# Shaping a nanobody against a Microcystis DUF4351 protein

The target was a DUF4351 domain-containing protein from Microcystis: MFGLSDLKQTRVYQEALAEGEERGLQEGERLVVENLLRVRFGELDPEIQAIISRILQLSPEEFTPLLLHCSKQELLNQFGNCQ

The starting nanobody was: QVQLVESGGGLVQAGGSLRLSCAVSGRTLAVFLVGWFRQAPGKEREFVAGINFISLSIYVADSAKGRFTISRDNAKNSVYLQMDSLKPEDTALYYCAAGGFPPGPDITVESSYKYWGQGTQVTVSS

Predicted starting complex, target first:
Amino acid sequence: MFGLSDLKQTRVYQEALAEGEERGLQEGERLVVENLLRVRFGELDPEIQAIISRILQLSPEEFTPLLLHCSKQELLNQFGNCQ
Amino acid sequence: QVQLVESGGGLVQAGGSLRLSCAVSGRTLAVFLVGWFRQAPGKEREFVAGINFISLSIYVADSAKGRFTISRDNAKNSVYLQMDSLKPEDTALYYCAAGGFPPGPDITVESSYKYWGQGTQVTVSS
């Protein structure tokens, strides 16, 4: 009746939970970054949209000061590297 | 982690030119400041030139103004120090250094930089 291995069931739940947490954290961070950029700079034009994934390669502790203090052009200077 | 590798040093006659390269690798998106420092025998290490990646501001020490130019190739993750009109006094071990955000209040001091290269020797013969 309760014959499933606790280890197998725990592993399945832990793997699914970890995957869901990682995706949720990544989506949440992206939403925050997008909304902060909209609040500060208005519409997310293509240049800003193109750098969001690169900003997200930093941790929140690293990118938060950038999002709060840098101008739009300063963000593009650092993260706009299609050259 | 950020790694910095200098290249381009060597022996050159007074009046000659060299271009130093600093290749930046690792967490390159976390690098917001790159500077060049040099240390001659028996002297303290001193600032030569720097570039702030956020503001695009360039800083050159008085001893190098008009002779040295710092530039960045973002596509290659590299920073260059073009050294022209070299003098025997420019003989030193040249270090590339990198800092994060926010940069320290004074780009010319070593404490603004977290990562350091091994240095490349520049020797200017008279």
């Amino acid at each position: 009746m309760f014959g499933l291995s606790d280890l197998k069931q725990t592993r399945v739940y832990q793997e699914a939970l970890a995957e869901g947490e990682e995706r949720g954290l990544q989506e949440g961070e992206r939403l925050v970054v997008e909304n902060l950029l909209r609040v500060r700079f208005g519409e997310l034009d293509p240049e800003i949209q193109a750098i969001i994934s690169r900003i997200l390669q930093l941790s929140p502790e690293e990118f938060t000061p950038l999002l709060l203090h840098c101008s739009k052009q300063e963000l593009l200077n650092q993260f706009g590297n299609c050259q | 982690q950020v790694q910095l590798v200098e290249s381009g040093g060597g022996l050159v006659q007074a009046g000659g030119s060299l271009r130093l390269s600093c290749a930046v690798s690792g967490r390159t998106l976390a690098v917001f400041l790159v500077g060049w420092f040099r240390q001659a025998p028996g002297k303290e290490r001193e600032f030569v030139a720097g570039i702030n990646f956020i503001s695009l501001s360039i800083y050159v020490a008085d001893s190098a103004k008009g002779r040295f130019t710092i530039s960045r190739d973002n596509a290659k993750n590299s920073v260059y120090l073009q050294m022209d009109s070299l003098k025997p006094e420019d003989t030193a071990l040249y270090y590339c250094a990198a800092g994060g955000f926010p940069p320290g209040p004074d780009i010319t001091v070593e404490s603004s930089y977290k990562y350091w290269g091994q240095g490349t020797q520049v020797t200017v013969s008279s």

The site comprised helices and loops between target Arg54 and Gln83, mixing hydrophobic and polar side chains. In the nanobody's CDR1 loop, Arg27 formed a salt bridge with target Glu62, while Leu29 and Phe32 rested against target Phe79. Ile54 and Leu56 of CDR2 covered target Glu74, Asn77 and Gln78, and Phe101 of CDR3 lay across target Pro65, Leu66 and Cys70.

Residues are numbered sequentially along each chain, without an antibody scheme, and belong to the nanobody unless marked as the target's. Each mutant was built on and compared with the best design so far, called the working design. All structures and binding outcomes here were computed, not measured.

## 1. p.Phe32Tyr + p.Ser55Ile

This pair was predicted to bind worse. Phe32 had nestled against target Leu66, Gln78 and Phe79, while Ser55 only grazed target Glu74. The mutant could not be placed reliably. An added hydroxyl may have suited the greasy surroundings of position 32 poorly, but neither replacement was tested alone.

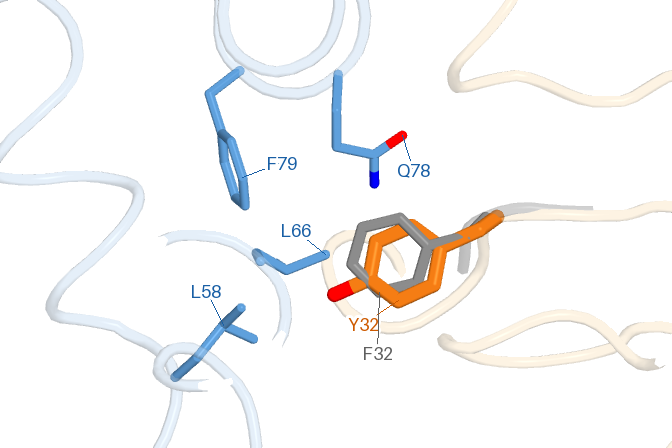
The p.Phe32Tyr replacement, with the old side chain in gray, the new one in orange, and target Leu58, Leu66, Gln78 and Phe79 in blue. In every panel, a dashed line is a polar contact in that particular model; only those that persist from model to model count as bonds in the text.

## 2. p.Leu29Trp + p.Val31Thr

The mutant ranked far worse. Leu29 had lain against target Arg54, Gln57 and Phe79, and both it and Val31 had made backbone hydrogen bonds to target Gln78. No convincing complex emerged. Tryptophan may have been too bulky, or threonine may have unsettled the loop.

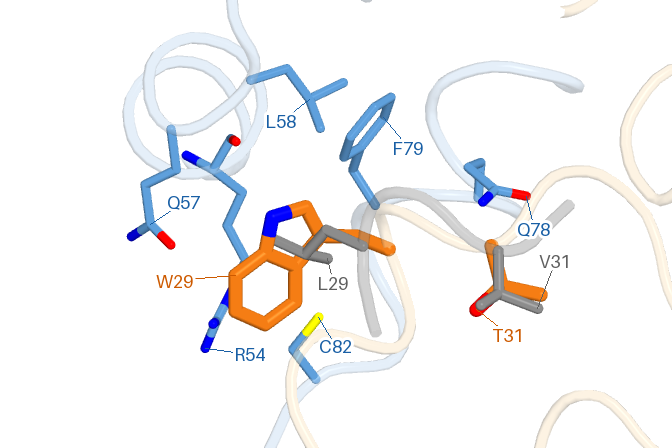
The p.Leu29Trp + p.Val31Thr replacements near target Arg54, Gln57, Gln78 and Phe79.

## 3. p.Phe53His

Histidine here was predicted to be very harmful. Phe53 had only brushed target Asn77 and Gln78, yet the mutant had no dependable binding position. Such faint contacts did not explain the loss.

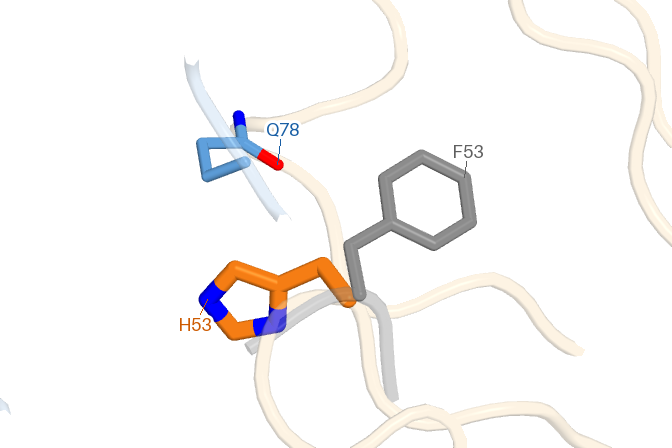
The p.Phe53His mutant laid onto the earlier design's pose, beside target Gln78.

## 4. p.Thr28Lys + p.Val31Ala

These replacements were predicted to bind far worse. Thr28 had skimmed target Gln78, to which the Val31 backbone was hydrogen-bonded, and the mutant's placement was uncertain. Alanine keeps the same backbone groups, so a change in loop shape or lysine's added charge was a possible cause.

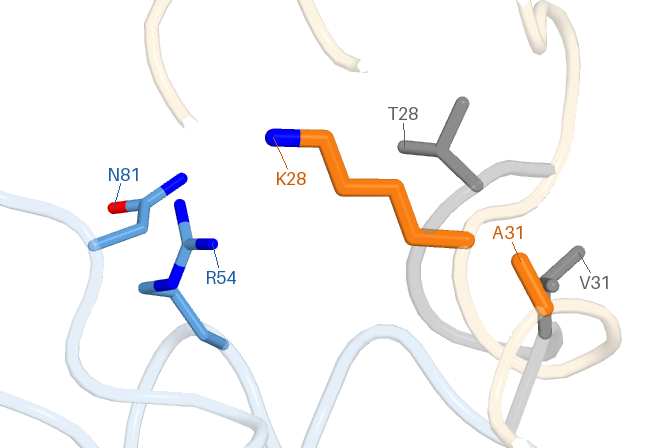
The p.Thr28Lys + p.Val31Ala mutant overlaid on the earlier pose, with target Arg54 and Asn81.

## 5. p.Ala30Glu

Glutamate ranked far worse. Ala30 had sat just within reach of target Leu58 and Glu62, and the mutant gave no reliable complex. A longer, negative side chain plausibly crowded this spot and repelled the target's glutamate.

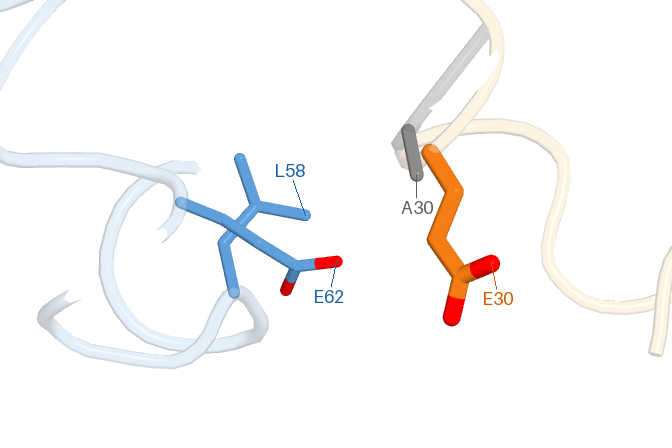
The p.Ala30Glu replacement beside target Leu58 and Glu62.

## 6. p.Leu29Tyr + p.Phe53His

This mutant was predicted to bind better and became the working design. Tyr29 kept leucine's contacts with target Arg54, Gln57, Gln78 and Phe79, and His53 remained peripheral. Framework Arg72 gained a hydrogen bond to the backbone of target Asn77, while Phe32 lost contact with target Phe79, and Phe101 with target Cys70.

Only Tyr29 separated this design from mutant 3, so tyrosine accounted for the recovery. Its ring and hydroxyl may have fitted this partly hydrophobic, partly polar patch better.

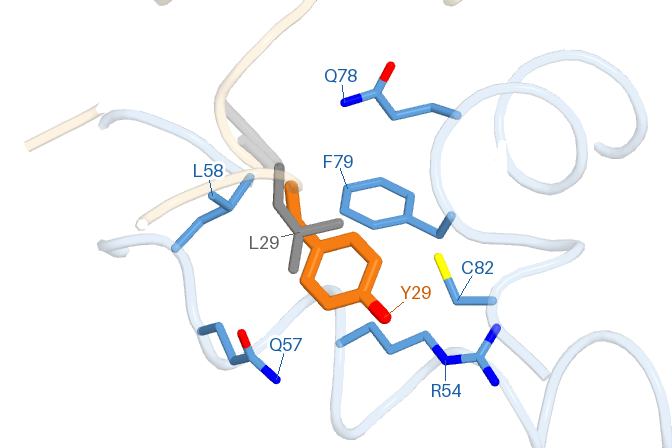
The p.Leu29Tyr replacement among target Arg54, Gln57, Gln78 and Phe79.

## 7. p.Ala30Ile + p.Val31Asn

Against the new working design, this pair ranked far worse. Ala30 had lightly touched target Leu58, Glu62 and Gln78, and the Val31 backbone had bonded to target Gln78. With no trustworthy model of the mutant complex, crowding at position 30 and loop distortion both remained possible.

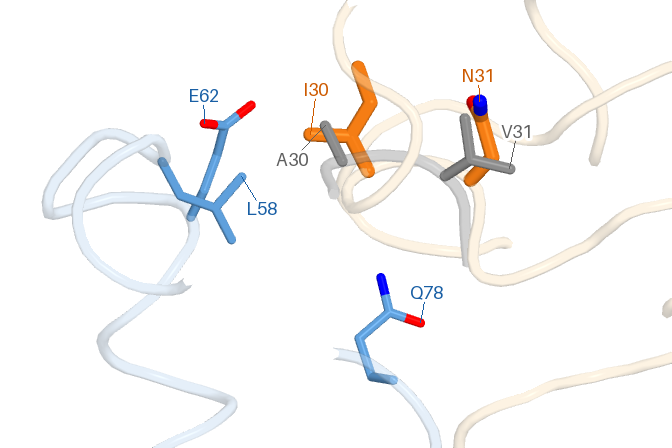
The p.Ala30Ile + p.Val31Asn mutant overlaid on the earlier pose, with target Leu58, Glu62 and Gln78.

## 8. p.Arg27His + p.Phe101Asn

The combination was predicted to be very harmful. His27 touched target Leu58 but offered target Glu62 a hydrogen bond in place of the salt bridge. Phe101, modelled here against target Glu61, Glu62 and Pro65, gave way to an asparagine with no lasting contact. Either loss could have mattered.

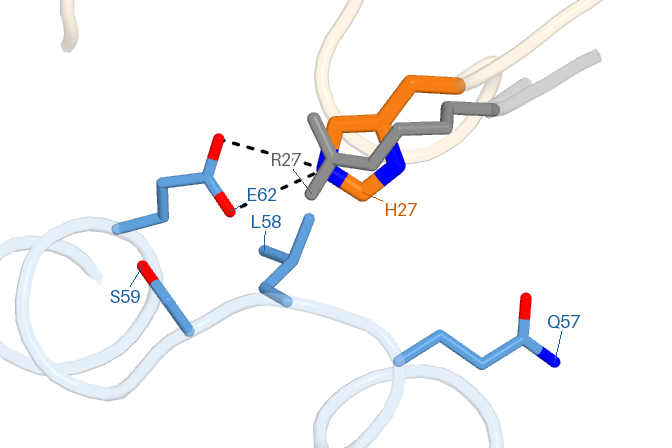
The p.Arg27His replacement near target Gln57, Leu58, Ser59 and Glu62.

## 9. p.Tyr29Ser + p.Phe32Ser

The double serine mutant ranked worse. Ser29 hydrogen-bonded to target Arg54 and Gln57 but lost tyrosine's packing against that arginine. Ser32 lost target Leu66 and scarcely reached target Gln78. Elsewhere, His53 gained a backbone bond with target Gln78, and Phe101 shifted from target Pro65 to target Leu58 and Gln78. The new bonds apparently could not make up for two missing rings.

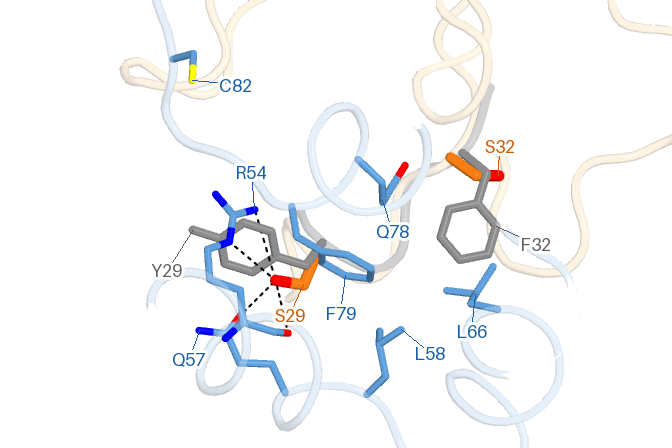
The p.Tyr29Ser + p.Phe32Ser replacements with target Arg54, Gln57, Leu66, Gln78 and Phe79.

## 10. p.Tyr29Leu + p.His53Gly

Predicted binding was far worse. Tyr29 had rested on target Arg54, Gln57 and Phe79, with His53 at the interface's edge, and the mutant found no convincing placement. As in mutant 3, Leu29 fared badly without Phe53, suggesting that the two positions depended on each other.

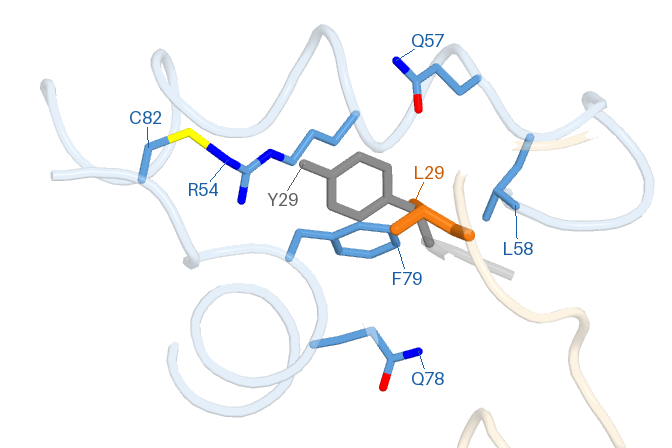
The p.Tyr29Leu replacement among target Arg54, Gln57, Gln78 and Phe79.

## 11. p.Leu56Gln

Glutamine was predicted to be harmful. It kept leucine's packing against target Asn77 and added a hydrogen bond to it, so the contacts alone did not explain the result. An exposed hydrogen bond may simply have gained little over bonding to water.

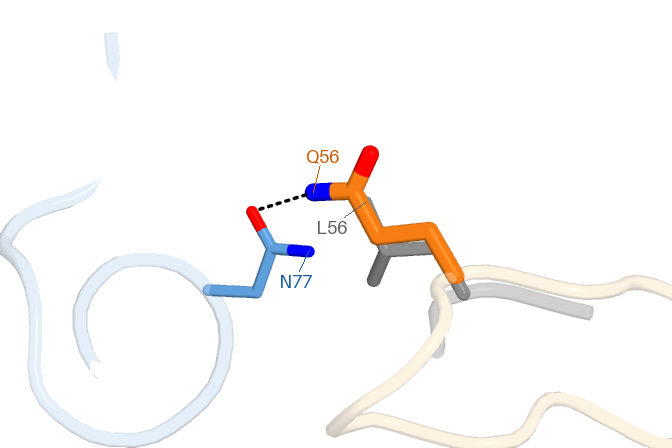
The p.Leu56Gln replacement beside target Asn77.

## 12. p.Ile54Leu

This replacement ranked better and was carried forward. Leu54 retained the contact with target Glu74 and the backbone bond to target Asn77, while trading target Gln78 for target Cys70. Framework Asn74 gained a hydrogen bond to the backbone of target Gln78. Moving the side chain's branch point outward may have allowed a closer fit.

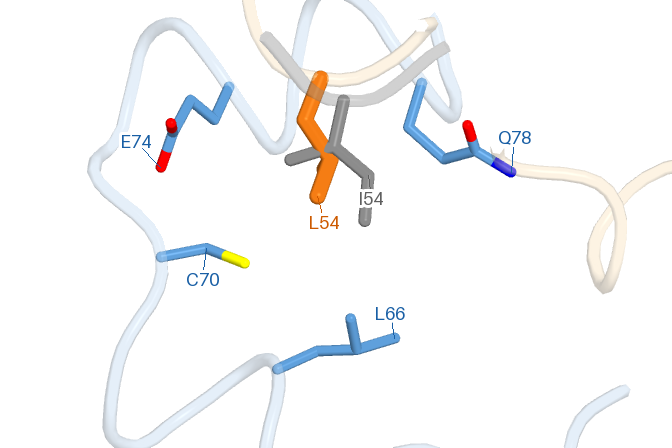
The p.Ile54Leu replacement with target Leu66, Cys70, Glu74 and Gln78.

## 13. p.Thr28Ile + p.Phe101Tyr

Together these were predicted to be helpful, and both joined the working design. Ile28, like threonine, only grazed target Gln78. Tyr101 stayed against target Leu66 and Cys70 but gave up target Pro65. No new contact explained the gain, and neither replacement could be credited alone.

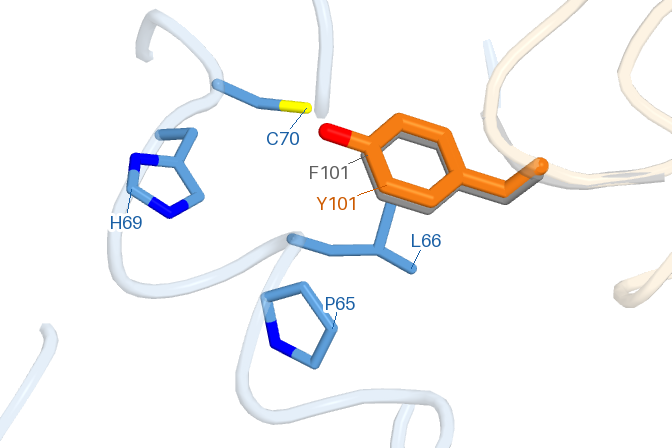
The p.Phe101Tyr replacement near target Pro65, Leu66, His69 and Cys70.

## 14. p.Ile58Thr + p.Ser112Asp

This mutant ranked about the same and was not kept. Neither position held a steady contact with the target before or after, consistent with the neutral result.

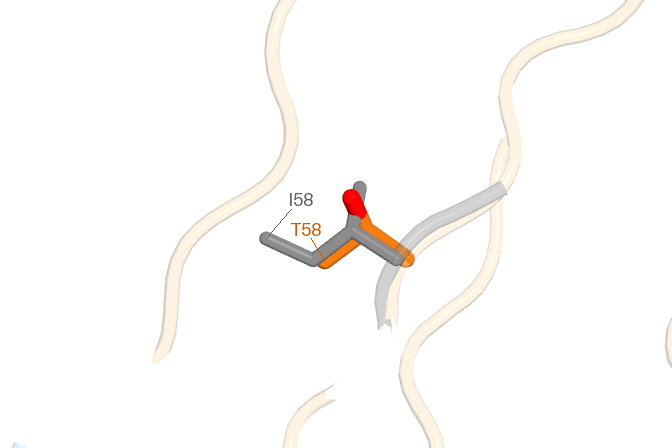
The p.Ile58Thr replacement, with no target residue close enough to draw.

## 15. p.Val34Ala + p.Ser112Asp

The pair was predicted to be harmless but no improvement, so the working design stood. Old and new side chains alike stayed out of the interface, even though position 34 belonged to CDR1.

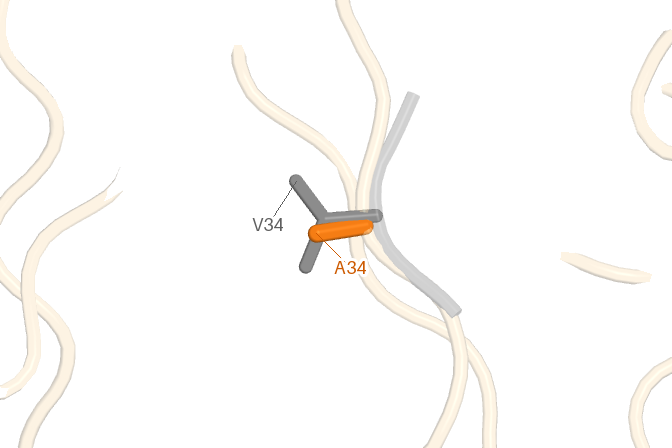
The p.Val34Ala replacement, with no target residue near enough to show.

## 16. p.Tyr101Thr

With threonine, the nanobody was predicted to bind worse. Tyrosine's contacts with target Leu66 and Cys70 vanished, as did the bond from Asn74 to target Gln78, although Leu54 now leaned on that glutamine. Like asparagine earlier, threonine was probably too short to reach the patch.

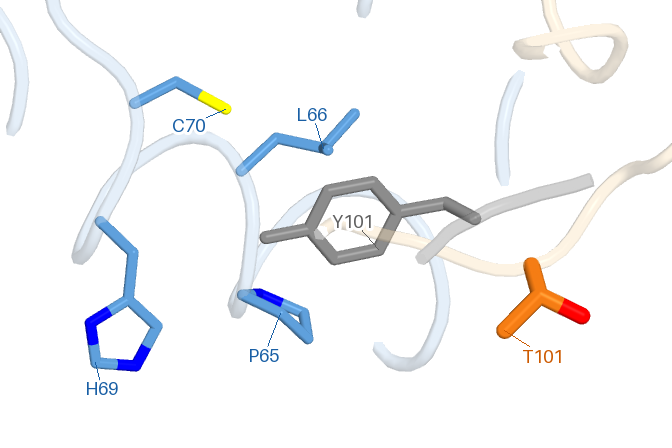
The p.Tyr101Thr replacement near target Pro65, Leu66, His69 and Cys70.

## 17. p.Ala30Asn + p.Leu56Tyr

This mutant ranked far worse. Where Ala30 had brushed target Leu58, Asn30 hydrogen-bonded to target Glu62. Tyr56 kept leucine's contact with target Asn77 and bonded to the backbone of target Cys82. Tyr29 reached target Leu58, and Arg72 replaced Asn74 in bonding to the backbone of target Gln78. These contacts did not explain the drop, though strain from the larger side chains was possible.

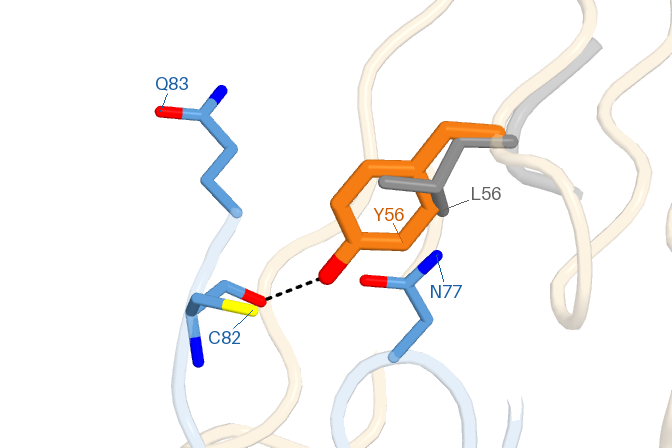
The p.Leu56Tyr replacement with target Asn77, Cys82 and Gln83.

## The final design and what the target wanted

The best design overall was mutant 13: QVQLVESGGGLVQAGGSLRLSCAVSGRIYAVFLVGWFRQAPGKEREFVAGINHLSLSIYVADSAKGRFTISRDNAKNSVYLQMDSLKPEDTALYYCAAGGYPPGPDITVESSYKYWGQGTQVTVSS

It carried p.Thr28Ile + p.Leu29Tyr + p.Phe53His + p.Ile54Leu + p.Phe101Tyr, ranked far better than the start, and had a confidently predicted interface.

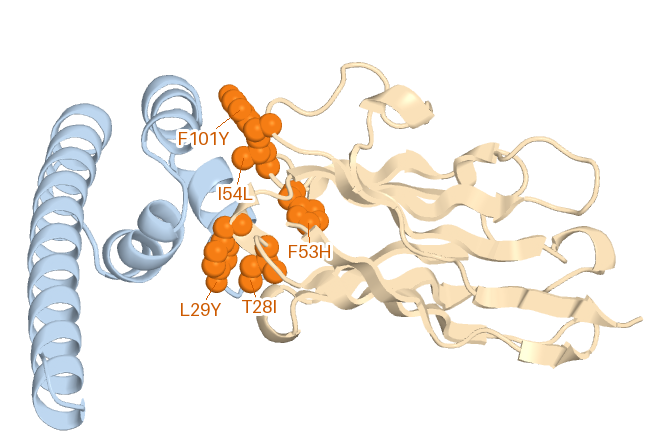
The final complex, with the target in pale blue, the nanobody in pale orange and side chains that differ from the start as orange spheres.

The predictions favored an interface carried by aromatic rings: Tyr29 against target Arg54, Gln57 and Phe79, Phe32 against target Leu66 and Gln78, and tyrosine or phenylalanine at 101 against target Leu66 and Cys70. Leucine was preferred at 54, beside target Cys70 and Glu74, and at 56, beside target Asn77. Around this packing, positive Arg27 paired with target Glu62, the backbones of Tyr29 and Val31 bonded to target Gln78, and framework Arg72 and Asn74 held the target's backbone at Asn77, Gln78 and Gly80.

The predictions disfavored trading those rings for small polar side chains, or removing Phe53 while leucine occupied position 29. Every mutant that enlarged Ala30, replaced Val31 or put tryptophan at 29 also ranked far worse, although most carried a second replacement. Extra hydrogen bonds were not enough by themselves, and the modelled site seemed to reward well-fitted packing more.